# Substitutions in a minibinder against a bacterial GIY-YIG domain-containing protein

The target is a GIY-YIG domain-containing protein from bacteria.

Target sequence: MKERTKRSGRFFVYIIECKDGTYYTGYTNNLKTRLIRHNKGFASKYTRPKLPVRLVWKKGFLYFRSAFMMERRIKKLTRKQKEELVRGKRLDKVLTDARK

Starting binder sequence: SREALLAFIREVKRKFKAAYKKVVEKGEDGDALFEAMGEILFSSEEKEEQRFGALLGNSFLREFPDLASDDDYDELYTAFIKFLEQEEKEALAQ

Every structure and outcome described here comes from computational prediction rather than measurement.

## Trial 1: D70F

D70F is predicted to make the binder less potent at binding the target. In the starting design, the binder's loop residue D70 hydrogen-bonds to target Y14, Y24 and H38, rests against Y24 and S44, and forms a salt bridge with R34. The variant cannot be placed reliably, so its contacts are unknown, but a phenyl ring could supply neither those hydrogen bonds nor the charge. The starting design remains the incumbent, the best design so far.

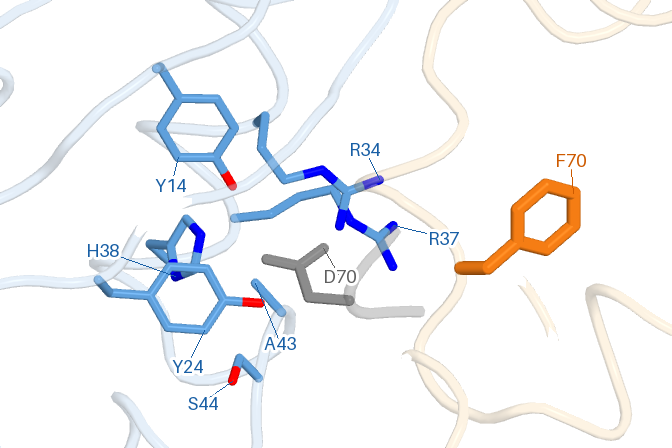
D70F is overlaid on the earlier design's pose, with the old side chain gray, the new one orange, and target residues including Y14, Y24, R34 and H38 blue. The close-ups each come from a single predicted structure, whose polar contacts are dashed; the text follows the consensus of the predictions, so the two can differ.

## Trial 2: F64N

With F64N, predicted binding is probably tighter than the incumbent's. The binder's F64, in a loop, hydrogen-bonds through its backbone to target N29, whereas the asparagine only grazes that residue. The gains appear elsewhere: binder N58 now packs against target F11, and binder R62 hydrogen-bonds to the backbone of target L62. The benefit may therefore be indirect, with the neighboring helix settling differently once the ring is gone. F64N is carried forward.

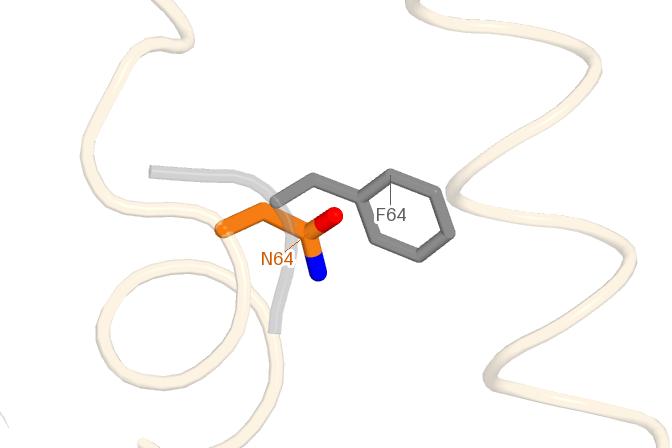
F64N is shown in close-up, with no target residue near enough to be drawn.

## Trial 3: F42D

Swapped into the incumbent, F42D severely impairs modelled binding. F42, on the binder's helix 2, lies against target F64, R65, F68 and M69, a largely hydrophobic patch. No dependable pose emerges for the aspartate variant. A short, charged side chain would cover little of this surface and be costly to strip of water, which plausibly accounts for the loss. The substitution is dropped.

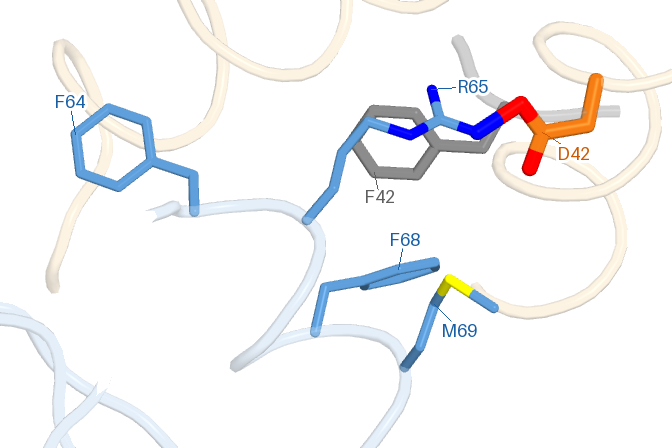
F42D is shown with target F64, R65, F68 and M69.

## Trial 4: L61A

The predicted outcome of L61A for target engagement is an improvement. On the binder's helix 3, L61 contacts target F11, Y27 and F64 and makes a backbone hydrogen bond to N29. Alanine keeps all of these except Y27, which binder L67 now picks up. Binder N64 and L67 also gain backbone hydrogen bonds to target N29, although binder R62 loses its bond to target L62. The smaller side chain seems to let the following loop draw closer. L61A joins F64N in the incumbent.

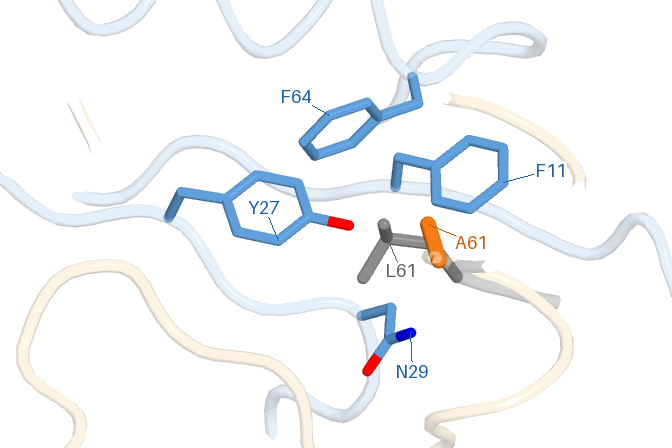
L61A is shown with target F11, Y27, N29 and F64.

## Trial 5: F34D

F34D renders the binder far less potent in the prediction. F34, on binder helix 2, sits among three target aromatics, Y27, F64 and F68. Aspartate touches and hydrogen-bonds to Y27 but gives up the other two. Binder F42 also loses target M69, and binder L67 loses target Y27 and N29. New contacts from binder S69 to target Y24 and binder D71 to target K45 do not compensate, suggesting that the aromatic packing matters more. The incumbent keeps F34.

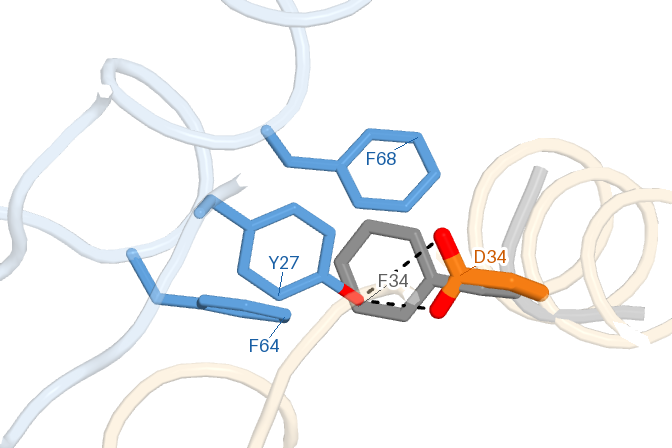
F34D is shown with target Y27, F64 and F68.

## Trial 6: F42S/L55Y

F42S/L55Y is expected to bind much more loosely than the incumbent. Of the four target residues that binder F42 covers, serine reaches only R65. Binder M37 and L67 also lose target F64, and binder D70 loses its hydrogen bond to target Y24, while binder E35 gains a salt bridge to target K75. Position 55, on binder helix 3, makes no lasting contact before or after. The contacts point to F42S, though this trial alone cannot separate the two. Neither is kept.

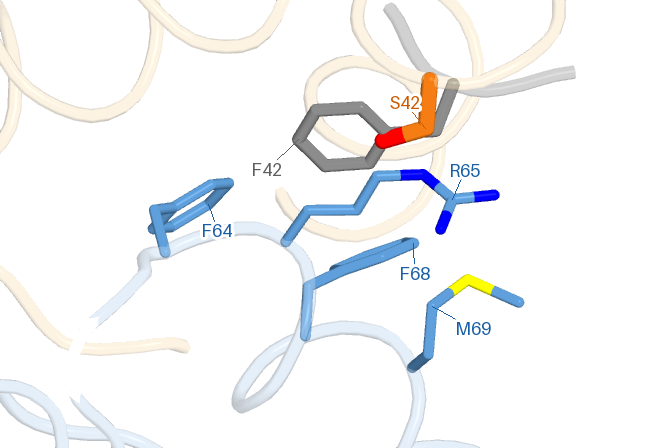
F42S is shown with target F64, R65, F68 and M69.

## Trial 7: A68D

Introduced into the incumbent, A68D weakens computed binding. The binder's loop residue A68 nestles against target T28 and R34. Aspartate stays against R34 and forms a salt bridge with it, but leaves T28. Meanwhile binder D70 loses its own bridge to R34, and binder L67 comes away from target F64. The new charge pair thus appears merely to replace an existing one, at a cost in packing. A68 stays.

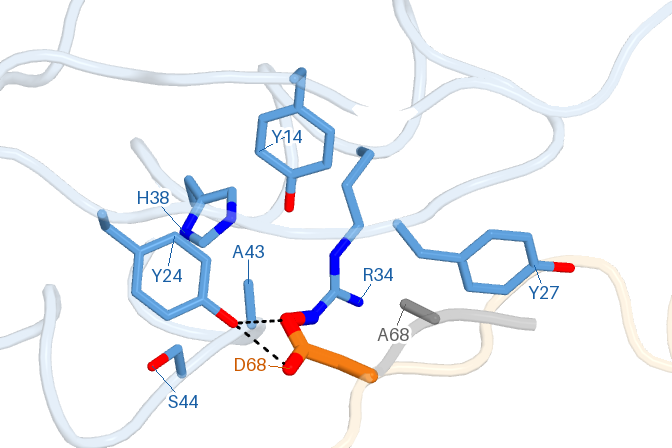
A68D is shown with target residues including Y24, Y27, R34 and H38.

## Trial 8: L55Y

For L55Y alone, the predicted outcome is essentially no change in engagement. Neither leucine nor tyrosine at this position on binder helix 3 holds a steady contact with the target. Because the incumbent is the same as in trial 6, this result implicates F42S in the large loss seen there. L55Y is not carried forward.

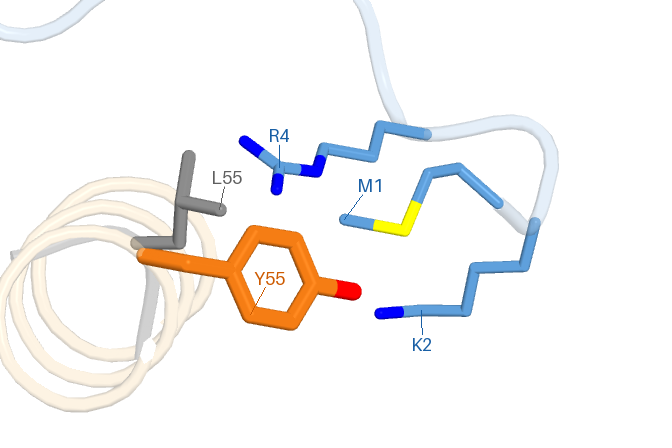
L55Y is shown with target M1, K2 and R4.

## Trial 9: E63D

E63D leaves the binder's predicted potency about where it was. E63, on binder helix 3, forms a salt bridge with target K2, while the shorter aspartate finds no stable partner. That bridge apparently contributes little, perhaps because K2 lies at the end of its chain, where residues are often mobile and well solvated. The incumbent is unchanged.

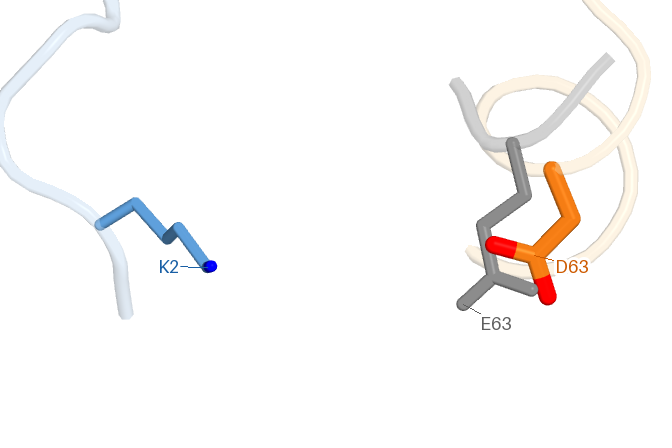
E63D is shown with target K2.

## Trial 10: G57K/P65H

With G57K/P65H, modelled binding is probably far looser than the incumbent's. G57 on binder helix 3 only brushes target F64, and binder P65 in the loop is in similarly faint contact with target N29 and N30. The variant has no trustworthy placement. Lysine might crowd a space that glycine leaves open, and removing proline might loosen the loop, but either or both could be responsible. Both are discarded.

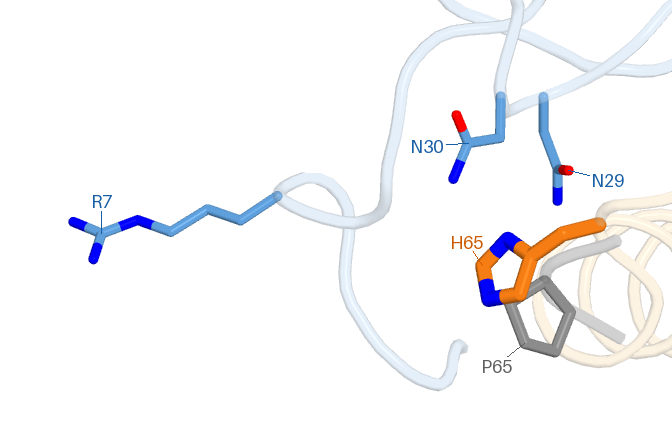
P65H is shown with target R7, N29 and N30.

## Trial 11: G38N/F42Q

Placed in the incumbent, G38N/F42Q sharply impairs predicted binding. These positions are one turn apart on binder helix 2, where G38 skims target F68 and F42 covers target F64, R65, F68 and M69. The pose becomes too uncertain to read new contacts. Two polar amides seem ill suited to this greasy surface, in line with the earlier losses at position 42, but the share due to G38N is unknown. The incumbent stands.

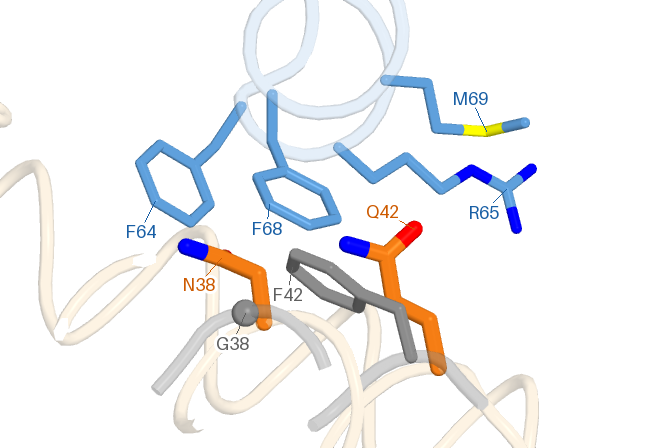
G38N/F42Q is shown with target F64, R65, F68 and M69.

## Trial 12: R62H

The computed outcome of R62H is no appreciable change in engagement. Arginine and histidine at this site on binder helix 3 both lean on target F11. That contact seems to need neither arginine's length nor its full positive charge. With no advantage from the substitution, the incumbent retains R62.

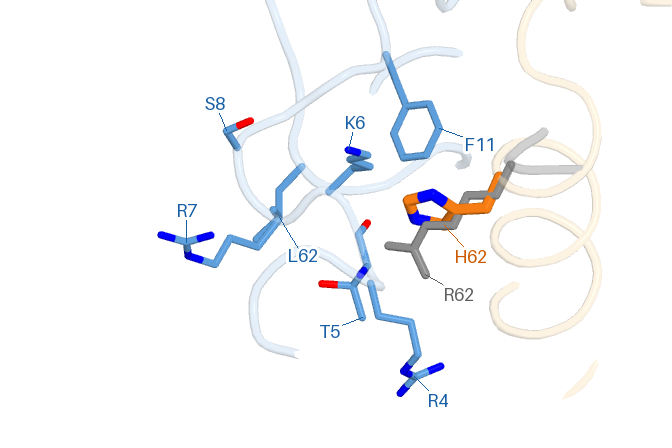
R62H is shown with target R4 through S8, F11 and L62.

## Trial 13: D31E/D71T

D31E/D71T is predicted to render the binder more potent. On binder helix 2, D31 hydrogen-bonds to target Y24 and pairs with target K75, while lying near the like charge of target E71. Glutamate preserves all of this and, being one methylene longer, can also pack against Y24. In the binder's loop, D71T exchanges a salt bridge with target R34 for a glancing contact. Next door, binder D70 loses its hydrogen bond to target Y24 and gains one to the backbone of target S44.

Extra packing or less crowding of negative charges in the loop could each help, so neither substitution can take the credit alone. Both enter the incumbent, alongside F64N and L61A.

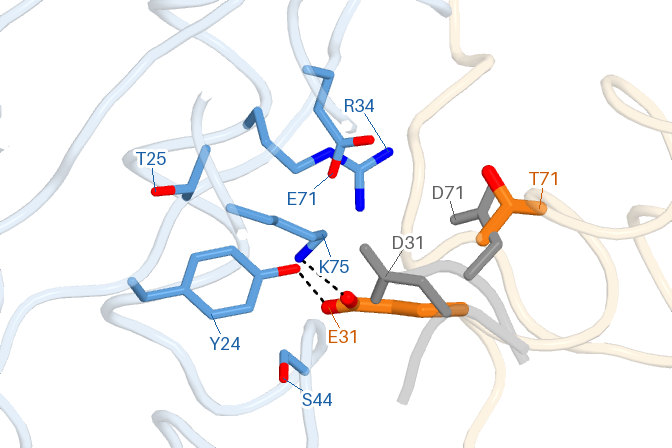
D31E/D71T is shown with target Y24, T25, R34, S44, E71 and K75.

## Trial 14: A68L

A68L is expected to bind far more loosely than the incumbent. Leucine in the binder's loop touches target T28 and R34 just as alanine does, so the contacts do not explain the loss. Since aspartate also fares worse here, one inference is that the loop has little room for anything larger than a methyl group. A68 is retained.

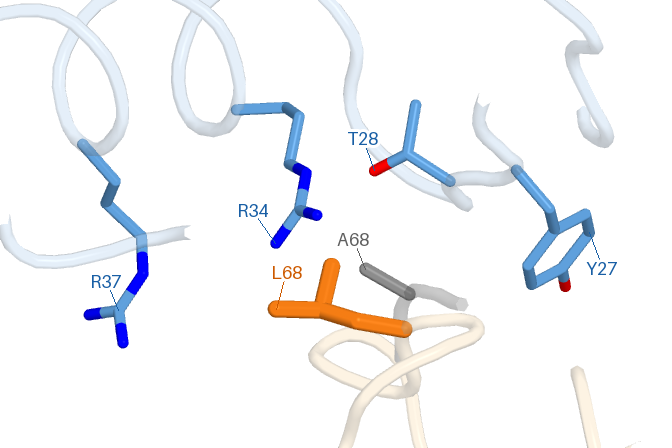
A68L is shown with target Y27, T28, R34 and R37.

## Trial 15: E31M/A61K

Swapped into the incumbent, E31M/A61K greatly weakens modelled binding. Beforehand, binder E31 engages target Y24 and K75, and binder A61 sits against target F11 and F64 with its backbone bonded to N29. Afterward, no reliable arrangement of the complex is found. Methionine cannot make the salt bridge, and lysine would bring length and charge to an aromatic site where alanine outperforms leucine. Either could contribute, and neither is adopted.

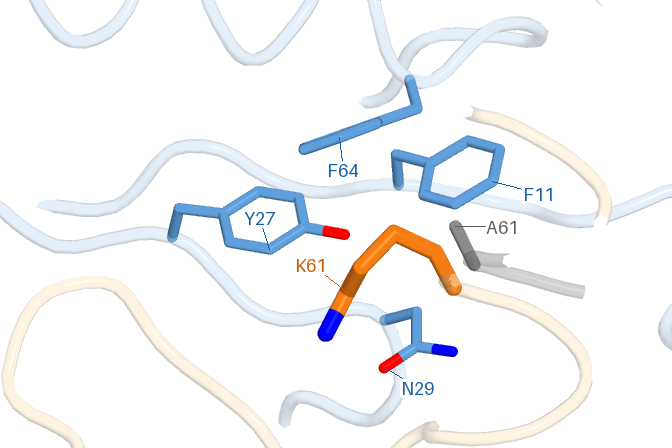
A61K is shown with target F11, Y27, N29 and F64.

## Trial 16: F42K/N58W

The predicted outcome of F42K/N58W is a large loss of engagement. Lysine at binder position 42 still lies along target R65, F68 and M69, but misses F64 and brings a positive charge near target R72. On binder helix 3, N58 contacts target Y63 and hydrogen-bonds to the backbone of target F64; tryptophan trades both for packing against target F11.

Binder E31, A61 and L67 also lose interactions with target Y24, F64 and N29, respectively, although binder E39 gains target F68. The disturbance is widespread and cannot be assigned to one substitution. The pair is dropped.

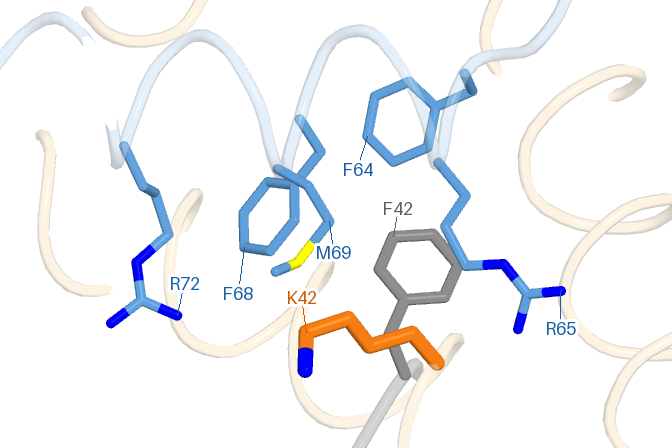
F42K is shown with target F64, R65, F68, M69 and R72.

## Trial 17: N58I/A61L

N58I/A61L makes the binder much less potent in the prediction. Both positions are on binder helix 3, with N58 contacting target Y63 and F64, and A61 contacting target F11, N29 and F64. The variant's placement is too doubtful to assign contacts. Isoleucine has no amide to bond to the target backbone, and A61L reverses the favorable change of trial 4, so both may contribute. The incumbent is kept.

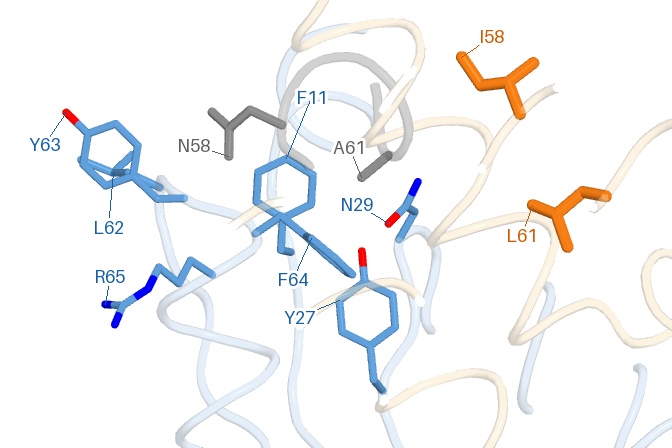
N58I/A61L is overlaid on the earlier design's pose, with target residues including F11, Y27, N29, Y63 and F64.

## Trial 18: F42E/D70H

With F42E/D70H, computed binding is probably much looser than the incumbent's. Glutamate at binder position 42 touches target R65 and forms a salt bridge with it, but abandons target F64, F68 and M69. Binder L67 loses target F64 too. Histidine at binder position 70 stays against target A43 and S44, adds packing with Y24 and H38, and hydrogen-bonds to Y24. It forfeits the salt bridge to target R34 and the bond to the S44 backbone. The new contacts apparently cannot replace the old, though the two effects are not separated. Neither substitution is kept.

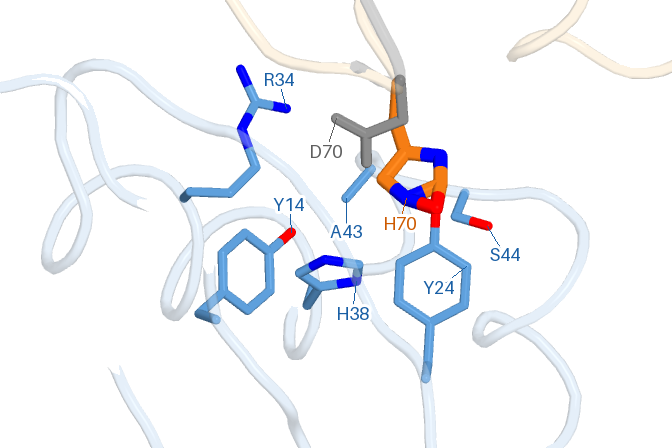
D70H is shown with target Y14, Y24, R34, H38, A43 and S44.

## The best design and what the target favors

The best design overall carries D31E/L61A/F64N/D71T. Its predicted binding is far better than the starting design's, and its interface is modelled with confidence.

Final binder sequence: SREALLAFIREVKRKFKAAYKKVVEKGEDGEALFEAMGEILFSSEEKEEQRFGALLGNSFARENPDLASDTDYDELYTAFIKFLEQEEKEALAQ

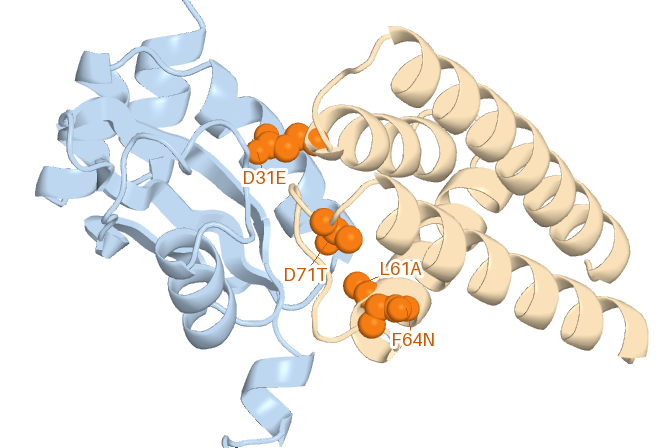
The whole final complex is shown with the target pale blue, the binder pale orange, and side chains that differ from the start as orange spheres.

The predictions favor large hydrophobic side chains on binder helix 2, where F34 and F42 together cover target Y27, F64, R65, F68 and M69. Every variant with a polar or charged residue at either position fares far worse, even when it gains a hydrogen bond or salt bridge. Acidic residues sit around this patch instead, with binder E31 meeting target Y24 and K75, and binder E39 pairing with target R72.

On binder helix 3 and the following loop, the predictions favor a close approach: alanine at 61 and 68, and asparagine over phenylalanine at 64. Backbone hydrogen bonds tie binder A61, N64 and L67 to target N29, and binder S69 to target Y27. Aspartate is the preferred residue among those tried at binder position 70, opposite target R34. Binder N58, which bonds to the backbone of target F64, also looks worth preserving, as do binder G38, G57 and P65, although all four are tested only in paired substitutions.

Binder positions 55, 62 and 63 tolerate the substitutions tried. What the predictions disfavor is removing the aromatic cover at 34 or 42, enlarging the alanines at 61 or 68, and giving up established packing for an extra polar contact.